Engineer: The target is the pyrophosphohydrolase MESH1: MGSEAAQLLEAADFAAHKHRQQRRKDPEGTPYINHPIGVARILTHEAGITDIVVLQAALLHDTVEDTDTTLDEVELHFGAQVRRLVEEVTDDKTLPKLERKRQQVEQAPHSSPGAKLVKLADKLYNLRDLNRCTPTVFSTLSSKLLHDIRQSS

The starting binder is a nanobody: QVQLQESGGGLVQPGGSLRLSCAASGFTLSSKLIGWVRQAPGEGREWVSAILDYRDRLYYADSVKGRFTIARDNVKNTLYLLMDSLKSDDTAVYYCARVVKAKGSPPGSGYYWGQGTQVTVSS

A model of the two together, with the target as the first chain:
């Protein structure tokens, strides 16, 4: 049984490997691994989340969606609880954009607390990463999302 | 053509041992998740053991830890499962399985399976 620090590092290492050739779509081509680390950091440092299963899922949340990672691979590495959260937050990108949005709305009332936390932190990270929002609109949306994250823990 | 061929199953008494083999062709065994899955009648598939990634980290289901050992021979391109202290609950068809999911494909796992080899633990 590994320490929680070891569990976090293993999830980060796995995600870094899986995303090693993936880049954000910003002008600098930032390594993709910064995103899952940033999402997990929002949860720990801004929302006070300590649940290791939620934090591992945040680190892994794009591995199945964006890489050759399978849900079984996640389960064998990190356990069934982490697999279930990653499954809840993974979109099927082969579906049309409207169908993906419809599924998100249909499934939102049934999402586990951990999945909701990861999804909210993901949205907050992406809003901050966008440079086109006005300062007022960006500040308001970011504050609301952070508040919702803290209320859901 | 990618193929997996399992062998080494059979009838054995409780406490006995078997060695399963999986001969692979059409690809090398290195670097990807590969392992053993079993399915008892009327039950779902269960991963028993696997070599998880390029660092050769090993997975064992709790039910088989200390009793089963997975090994890979890259020269023969063969995966092994050494099963000791067999119990009646180990009775199942054992499959060698390899991950085949493409990057960015739909959620849900993709695998090649062999034809399977029957292991029966019976007094």
């Amino acid at each position: 049984m590994g320490s929680e620090a070891a569990q976090l590092l293993e999830a980060a290492d796995f995600a870094a490997h899986k995303h090693r050739q993936q880049r954000r779509k910003d002008p600098e081509g930032t390594p993709y691994i910064n995103h899952p680390i940033g999402v997990a950091r929002i949860l720990t440092h801004e929302a006070g989340i300590t649940d290791i299963v939620v934090l591992q899922a945040a680190l892994l949340h794009d591995t199945v969606e964006d890489t050759d990672t399978t849900l079984d691979e996640v389960e064998l590495h990190f356990g069934a609880q982490v697999r279930r959260l990653v499954e809840e937050v993974t979109d099927d990108k082969t579906l049309p954009k409207l169908e993906r949005k419809r599924q998100q709305v249909e499934q939102a009332p049934h999402s586990s607390p951990g999945a909701k936390l990861v999804k909210l932190a993901d949205k907050l990270y992406n809003l901050r990463d966008l440079n086109r929002c006005t300062p007022t609109v960006f500040s308001t949306l970011s504050s609301k999302l952070l508040h919702d994250i803290r209320q859901s823990s | 053509q990618v193929q997996l061929q399992e062998s080494g199953g059979g009838l054995v008494q409780p406490g006995g041992s078997l060695r399963l083999s999986c001969a692979a062709s059409g690809f090398t065994l290195s670097s990807k998740l590969i392992g053993w899955v079993r399915q008892a009648p009327g039950e779902g598939r269960e991963w028993v053991s696997a070599i998880l990634d390029y660092r050769d980290r090993l997975y064992y289901a709790d039910s088989v830890k200390g009793r089963f050992t997975i090994a890979r021979d890259n020269v023969k391109n063969t995966l092994y499962l050494l099963m000791d202290s067999l119990k009646s609950d180990d009775t199942a068809v054992y499959y060698c399985a390899r991950v085949v999911k493409a990057k960015g494909s739909p959620p849900g796992s993709g695998y090649y399976w062999g034809q399977g080899t029957q292991v029966t633990v019976s007094s």

Where does it sit?

Analyst: Across target helices bearing E10 to K18 and L71 to H77, and loops around D68 and D92. Numbering is sequential along each chain, without an antibody scheme. All structures and binding outcomes here are computed, with no measurements behind them.

Engineer: The first trial is A50N+P107R. Binder A50 in CDR2 grazes target L76, and P107 in CDR3 rests against target T90 and D92. Keep it or drop it?

Analyst: Drop it; predicted binding suffers. No reliable pose emerges, so contacts can't explain why.

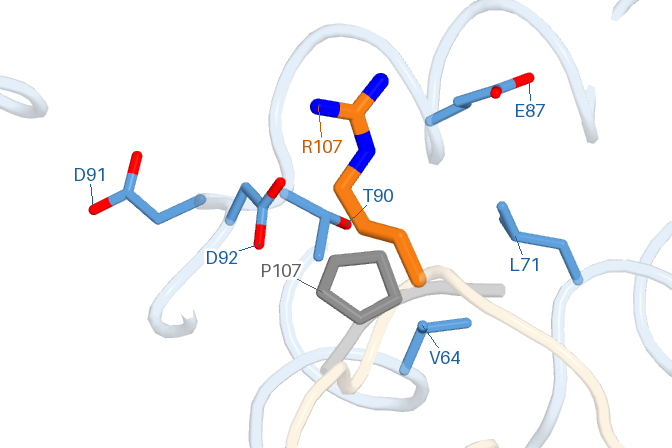
P107R near target E87, T90 and D92, with the old side chain gray, the new one orange and target residues blue. Each close-up shows one of several predicted models, with close polar atoms joined by dashes; the description keeps to bonds found in a majority of the models.

Engineer: In CDR3, P106 touches target T94, and Y111 lies against target D72 and hydrogen-bonds to it. Does P106S+Y111Q gain or lose affinity?

Analyst: It gains predicted affinity and becomes the working design. S106 hydrogen-bonds to target D92 and T94, while Q111 keeps the D72 contacts. Serine's hydroxyl may suit that polar loop, but the changes aren't separated here.

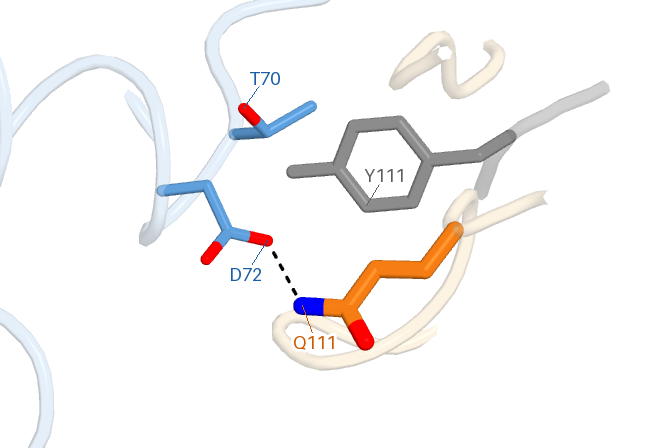
Y111Q beside target T70 and D72.

Engineer: In CDR3, K103 meets target D66 and T67, and G108 brushes target L71. What is expected of K103W+G108I?

Analyst: Probably much weaker binding, with no dependable pose. Two bulky replacements might disturb the loop, though that is conjecture.

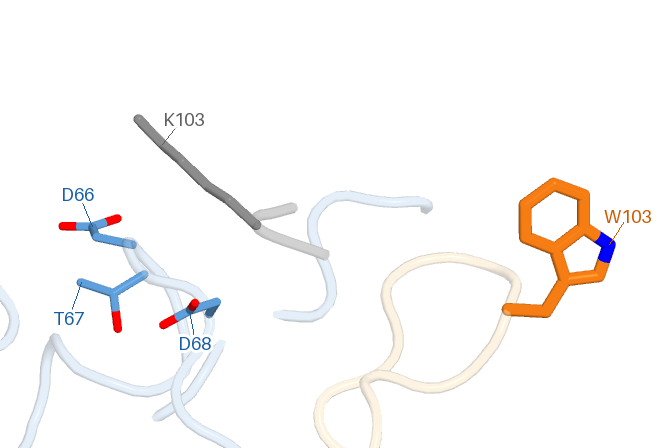
K103W, laid onto the earlier design's pose, near target D66, T67 and D68.

Engineer: D53 in CDR2 sits near target E73, another negative charge. In the model, does D53P tighten or loosen the complex?

Analyst: It tightens the modelled complex and joins the working design. Proline nestles against E73, probably relieving repulsion and perhaps steadying the loop.

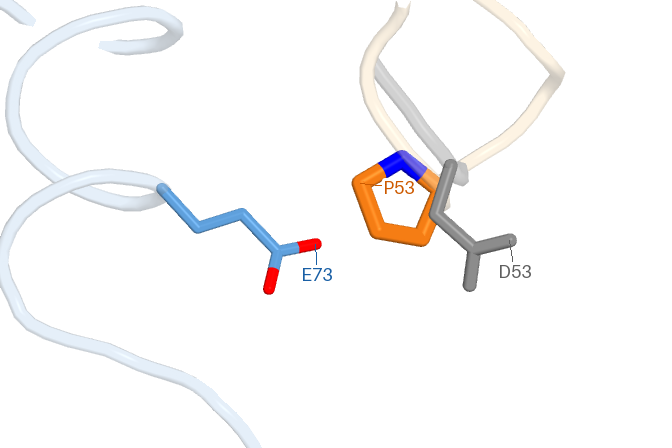
D53P beside target E73.

Engineer: K101 in CDR3 hydrogen-bonds to the target backbone at V64 and T67 and touches V64 and D68 to T70. Binder P107 still meets target T90 and D92. Does K101T+P107Y improve or worsen binding?

Analyst: Neither; the prediction looks neutral, so the working design stays. T101 only grazes target T70, and Y107 touches target D92. Binder Y54 gains a backbone bond to target E73, which may offset the losses.

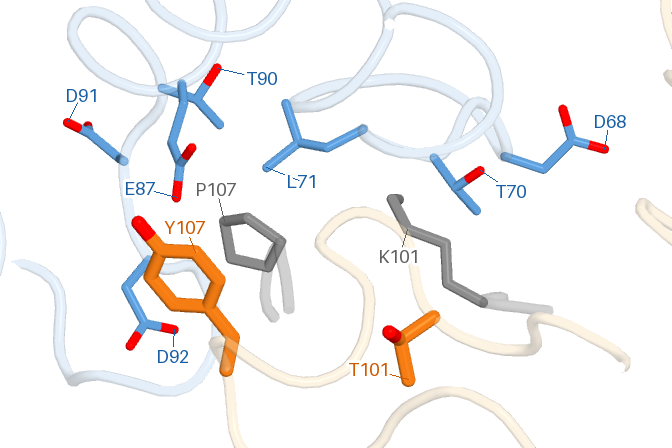
K101T+P107Y near target D68, T70, T90 and D92.

Engineer: L52 in CDR2 lies against target L76 and H77, and P107 against target T90 and D92. Your verdict on L52P+P107R?

Analyst: A large predicted hindrance. Yet R107 adds a salt bridge to target E87 and a bond to T90's backbone. P52 touches target E73 and H77 but leaves L76. Lost hydrophobic contact or strain from consecutive prolines could be responsible, though arginine may contribute.

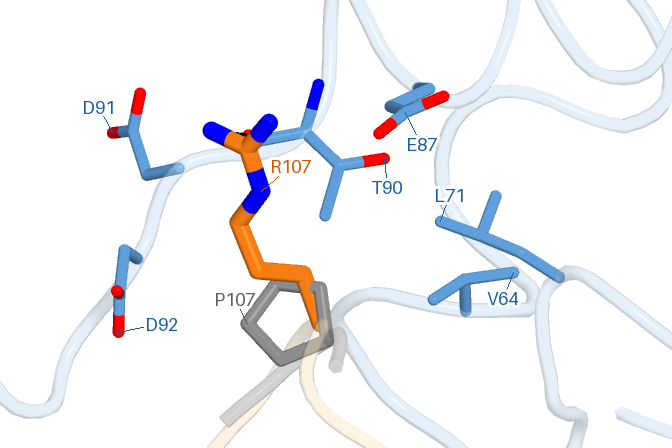
P107R among target E87, T90 and D92.

Engineer: L52Y+K103Q replaces the same leucine on target L76 and H77, and the lysine on target D66 and T67. Keep or drop?

Analyst: Drop it; predicted binding suffers badly. Tyrosine may be too large there, but there is no trustworthy pose to check.

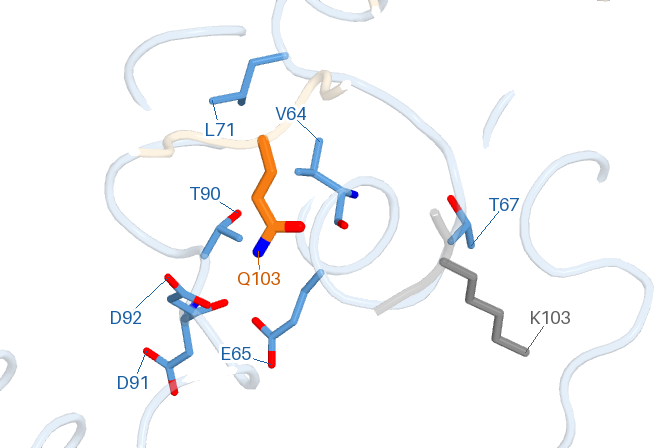
K103Q, laid onto the earlier design's pose, near target V64, E65 and T67.

Engineer: Binder S106 now hydrogen-bonds to target D92. Does the reversion S106P gain or lose affinity?

Analyst: Neither; computed affinity is about the same, and serine stays. Proline touches target T94, while framework W47 regains a bond to target D72. The serine's bond seems dispensable in this setting.

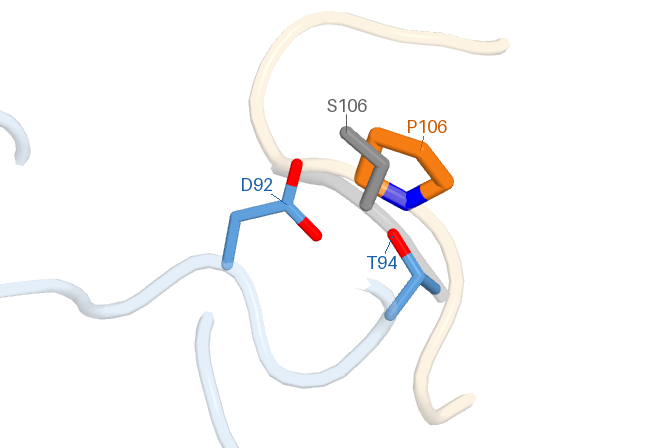
S106P beside target D92 and T94.

Engineer: Y59 in CDR2 leans on target L76, while S109 in CDR3 has no stable contact. What should I expect from Y59M+S109L?

Analyst: Probably greatly diminished binding. M59 still reaches L76 and L109 finds no lasting partner, but the pose shifts. Binder W47 leaves target L76, and binder R57 loses its salt bridge to target E10. That rearrangement may be the cost, and either change could cause it.

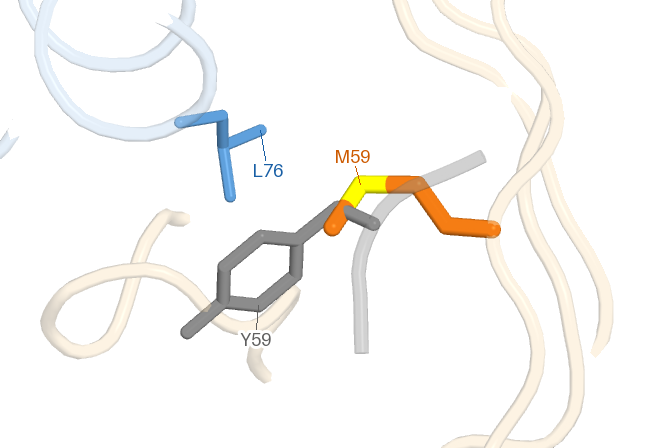
Y59M beside target L76.

Engineer: Binder Q111 hydrogen-bonds to target D72. Does Q111Y tighten or loosen the complex?

Analyst: Neither; modelled binding is about unchanged, so glutamine stays. Tyrosine keeps the bond and adds packing against D72. Apparently either side chain can serve as the donor.

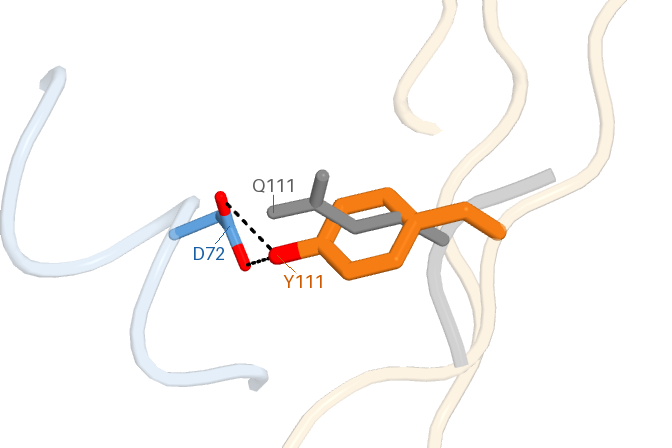
Q111Y beside target D72.

Engineer: L33 in CDR1 sits against target D72, E73 and L76. Does L33N improve or worsen binding?

Analyst: It sharply worsens predicted binding. Asparagine merely skims E73, and binder P53 loses its contact there too. Leucine's nonpolar bulk probably fills space against this helix, acidic though the surface is.

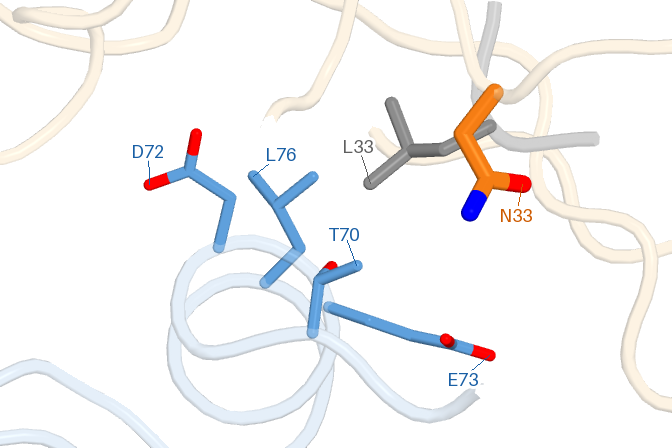
L33N facing target D72, E73 and L76.

Engineer: Binder P53 touches target E73, and K103 touches target D66 and T67. Is P53K+K103T a help, a hindrance or neither?

Analyst: A predicted hindrance. K53 makes no sustained contact, and T103 retains only T67. A positive charge near an acid doesn't guarantee a salt bridge, and lost packing at either position may matter.

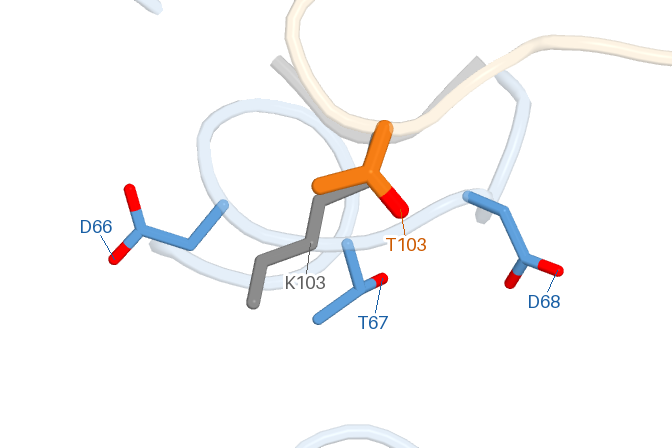
K103T near target D66, T67 and D68.

Engineer: Y54 in CDR2 hydrogen-bonds to target D13 and contacts D13, F14, H17 and H77. Binder K103 meets target D66 and T67. Would you keep Y54I+K103Q?

Analyst: No; computed binding suffers. I54 touches target F14, H17 and K18 but gives up D13 and H77, while Q103 disengages. The missing ring and hydroxyl are a plausible cause, though not an isolated one.

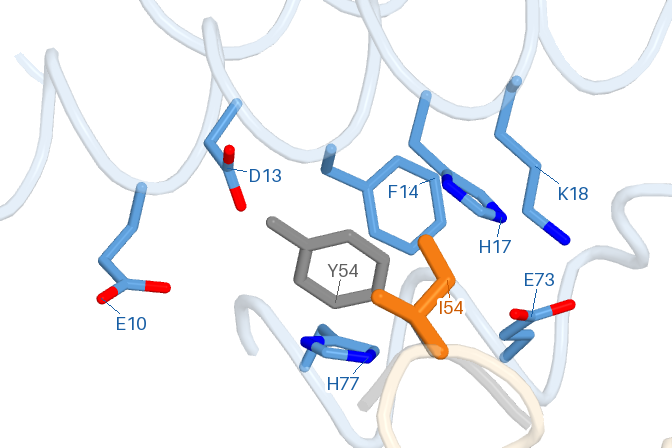
Y54I among target D13, F14, H17, K18 and H77.

Engineer: P53H+Y54I replaces that same tyrosine along with the proline on target E73. Is affinity gained or lost?

Analyst: Lost, by prediction. H53 only brushes target K18 and E73, and I54 again misses D13 and H77. Both isoleucine variants fare worse, which suggests a preference for tyrosine, although each carries another change.

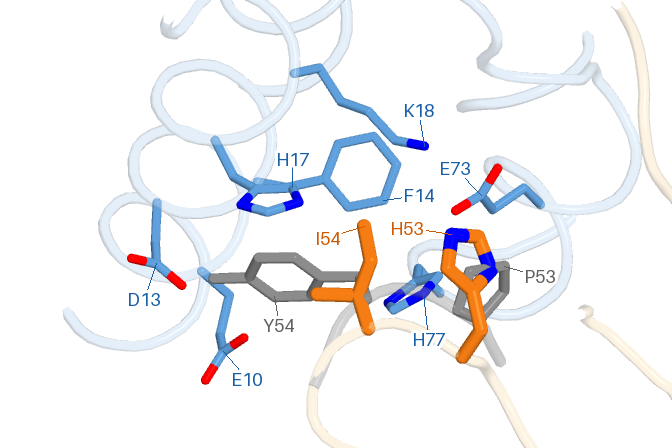
P53H+Y54I near target D13, F14, H17, K18 and E73.

Engineer: Binder P107 rests on target T90 and D92, and Q111 bonds to target D72. What is the expected outcome of P107T+Q111Y?

Analyst: Probably improved binding, and this becomes the working design. T107 touches T90, Y111 bonds to and lies against D72, and the backbones of binder G104 and Y54 gain bonds to target T94 and E73 respectively. Q111Y alone is neutral, which points to P107T, at least alongside tyrosine. Removing proline may let CDR3 settle better.

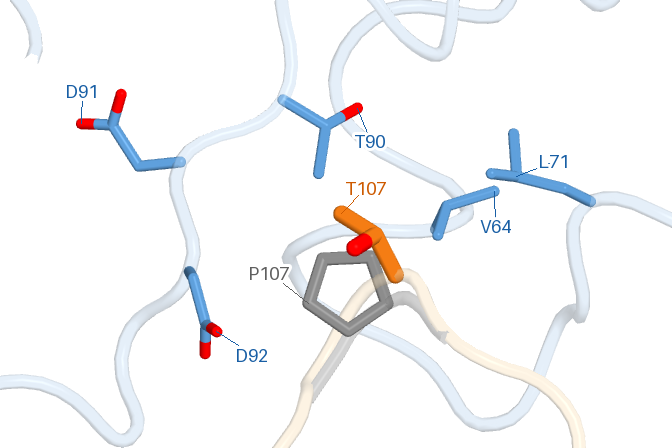
P107T near target T90, D91 and D92.

Engineer: In CDR2, P53 contacts target E73, and R55 forms a salt bridge with target D13. Does P53D+R55G tighten or loosen things?

Analyst: It greatly loosens the modelled complex. D53 pairs with target K18 but puts negative charge beside E73 again, and G55 has no steady partner. Repulsion and the lost arginine may both count, even though binder R57 picks up D13.

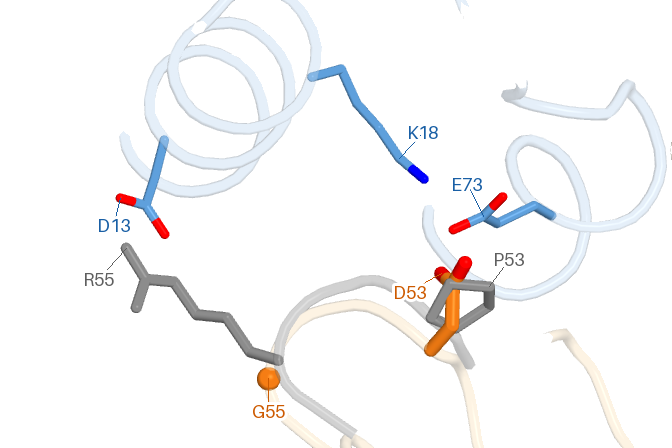
P53D+R55G near target D13, K18 and E73.

Engineer: Binder L52 now touches target E73, L76 and H77. Binder Y54 bonds to target D13 and, through its backbone, E73. Does L52S+Y54F improve or worsen binding?

Analyst: It worsens predicted binding severely. S52 hydrogen-bonds to E73 and H77 and still touches L76; F54 keeps the ring contacts but loses both bonds. Binder W47 also leaves L76. The new polar bonds seemingly can't replace leucine's bulk, tyrosine's hydroxyl, or both.

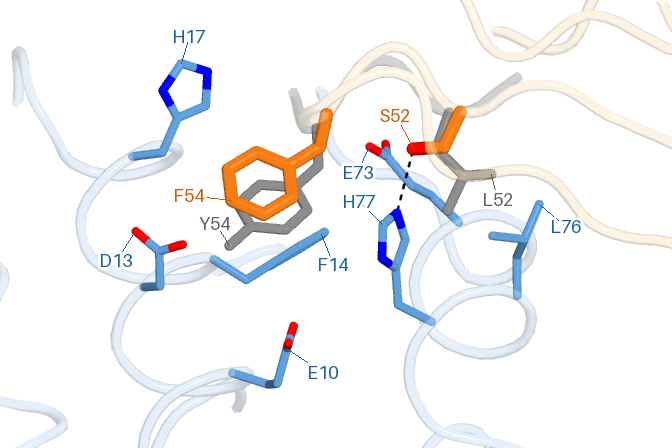
L52S+Y54F among target D13, F14, E73, L76 and H77.

Engineer: Binder P53 sits on target E73, while S106 now bonds to the target backbone at D91 and K93 and, through its own backbone, to D92. Your verdict on P53D+S106P?

Analyst: A major hindrance in the prediction. D53 gains a salt bridge to target K18 and a backbone bond to E73, but lies near the like charges of D68 and E73. P106 simply touches target D92. Repulsion probably contributes, and serine may matter more now than when its reversion was neutral.

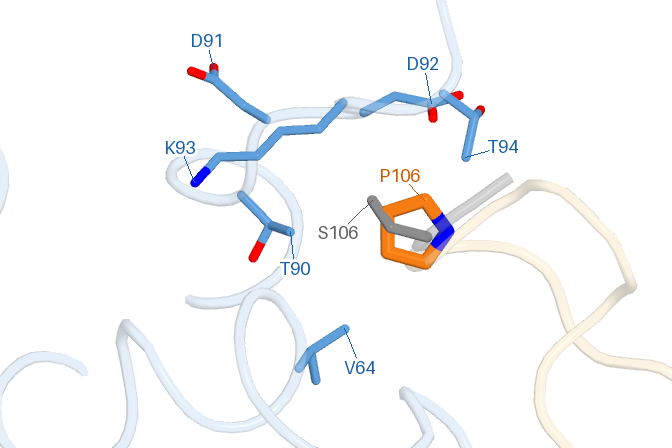
S106P beside target D91, D92, K93 and T94.

Engineer: Which design comes out best overall?

Analyst: The one carrying D53P+P106S+P107T, with Y111 restored. Its predicted binding is far better than the start's, and its interface is modelled with confidence: QVQLQESGGGLVQPGGSLRLSCAASGFTLSSKLIGWVRQAPGEGREWVSAILPYRDRLYYADSVKGRFTIARDNVKNTLYLLMDSLKSDDTAVYYCARVVKAKGSSTGSGYYWGQGTQVTVSS

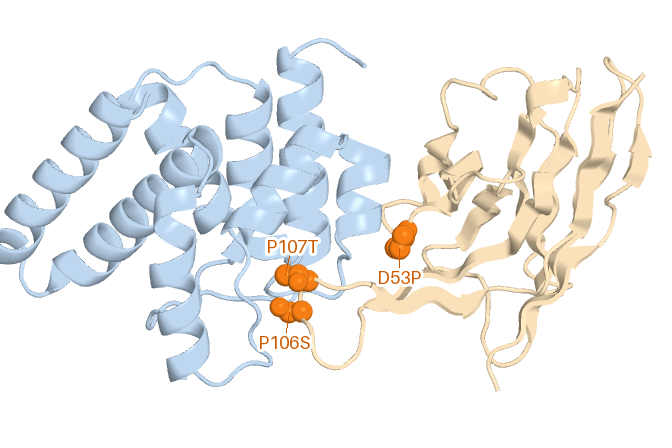
The final complex, target pale blue and binder pale orange, with the side chains of D53P+P106S+P107T as orange spheres.

Engineer: So what does this target want from a binder?

Analyst: The predictions favor nonpolar bulk against the target helix from D72 to H77, supplied by binder L33, W47, L52 and Y59, with an uncharged P53 beside target E73. On the neighboring helix, they favor binder Y54's ring and hydroxyl, with R55 and R57 pairing with target D13 and E10.

In CDR3, they favor small polar residues, S106 and T107, against the target's T90 to T94 loop, and a hydrogen-bond donor at 111 for target D72. Binder K101 makes backbone contacts with the target but appears replaceable.

They argue against aspartate at binder position 53 and asparagine at 33. Replacing L52, Y54 or K103 also looks risky, though that evidence comes only from paired changes. A new salt bridge or hydrogen bond is no assurance of better predicted binding when packing is lost or like charges come together.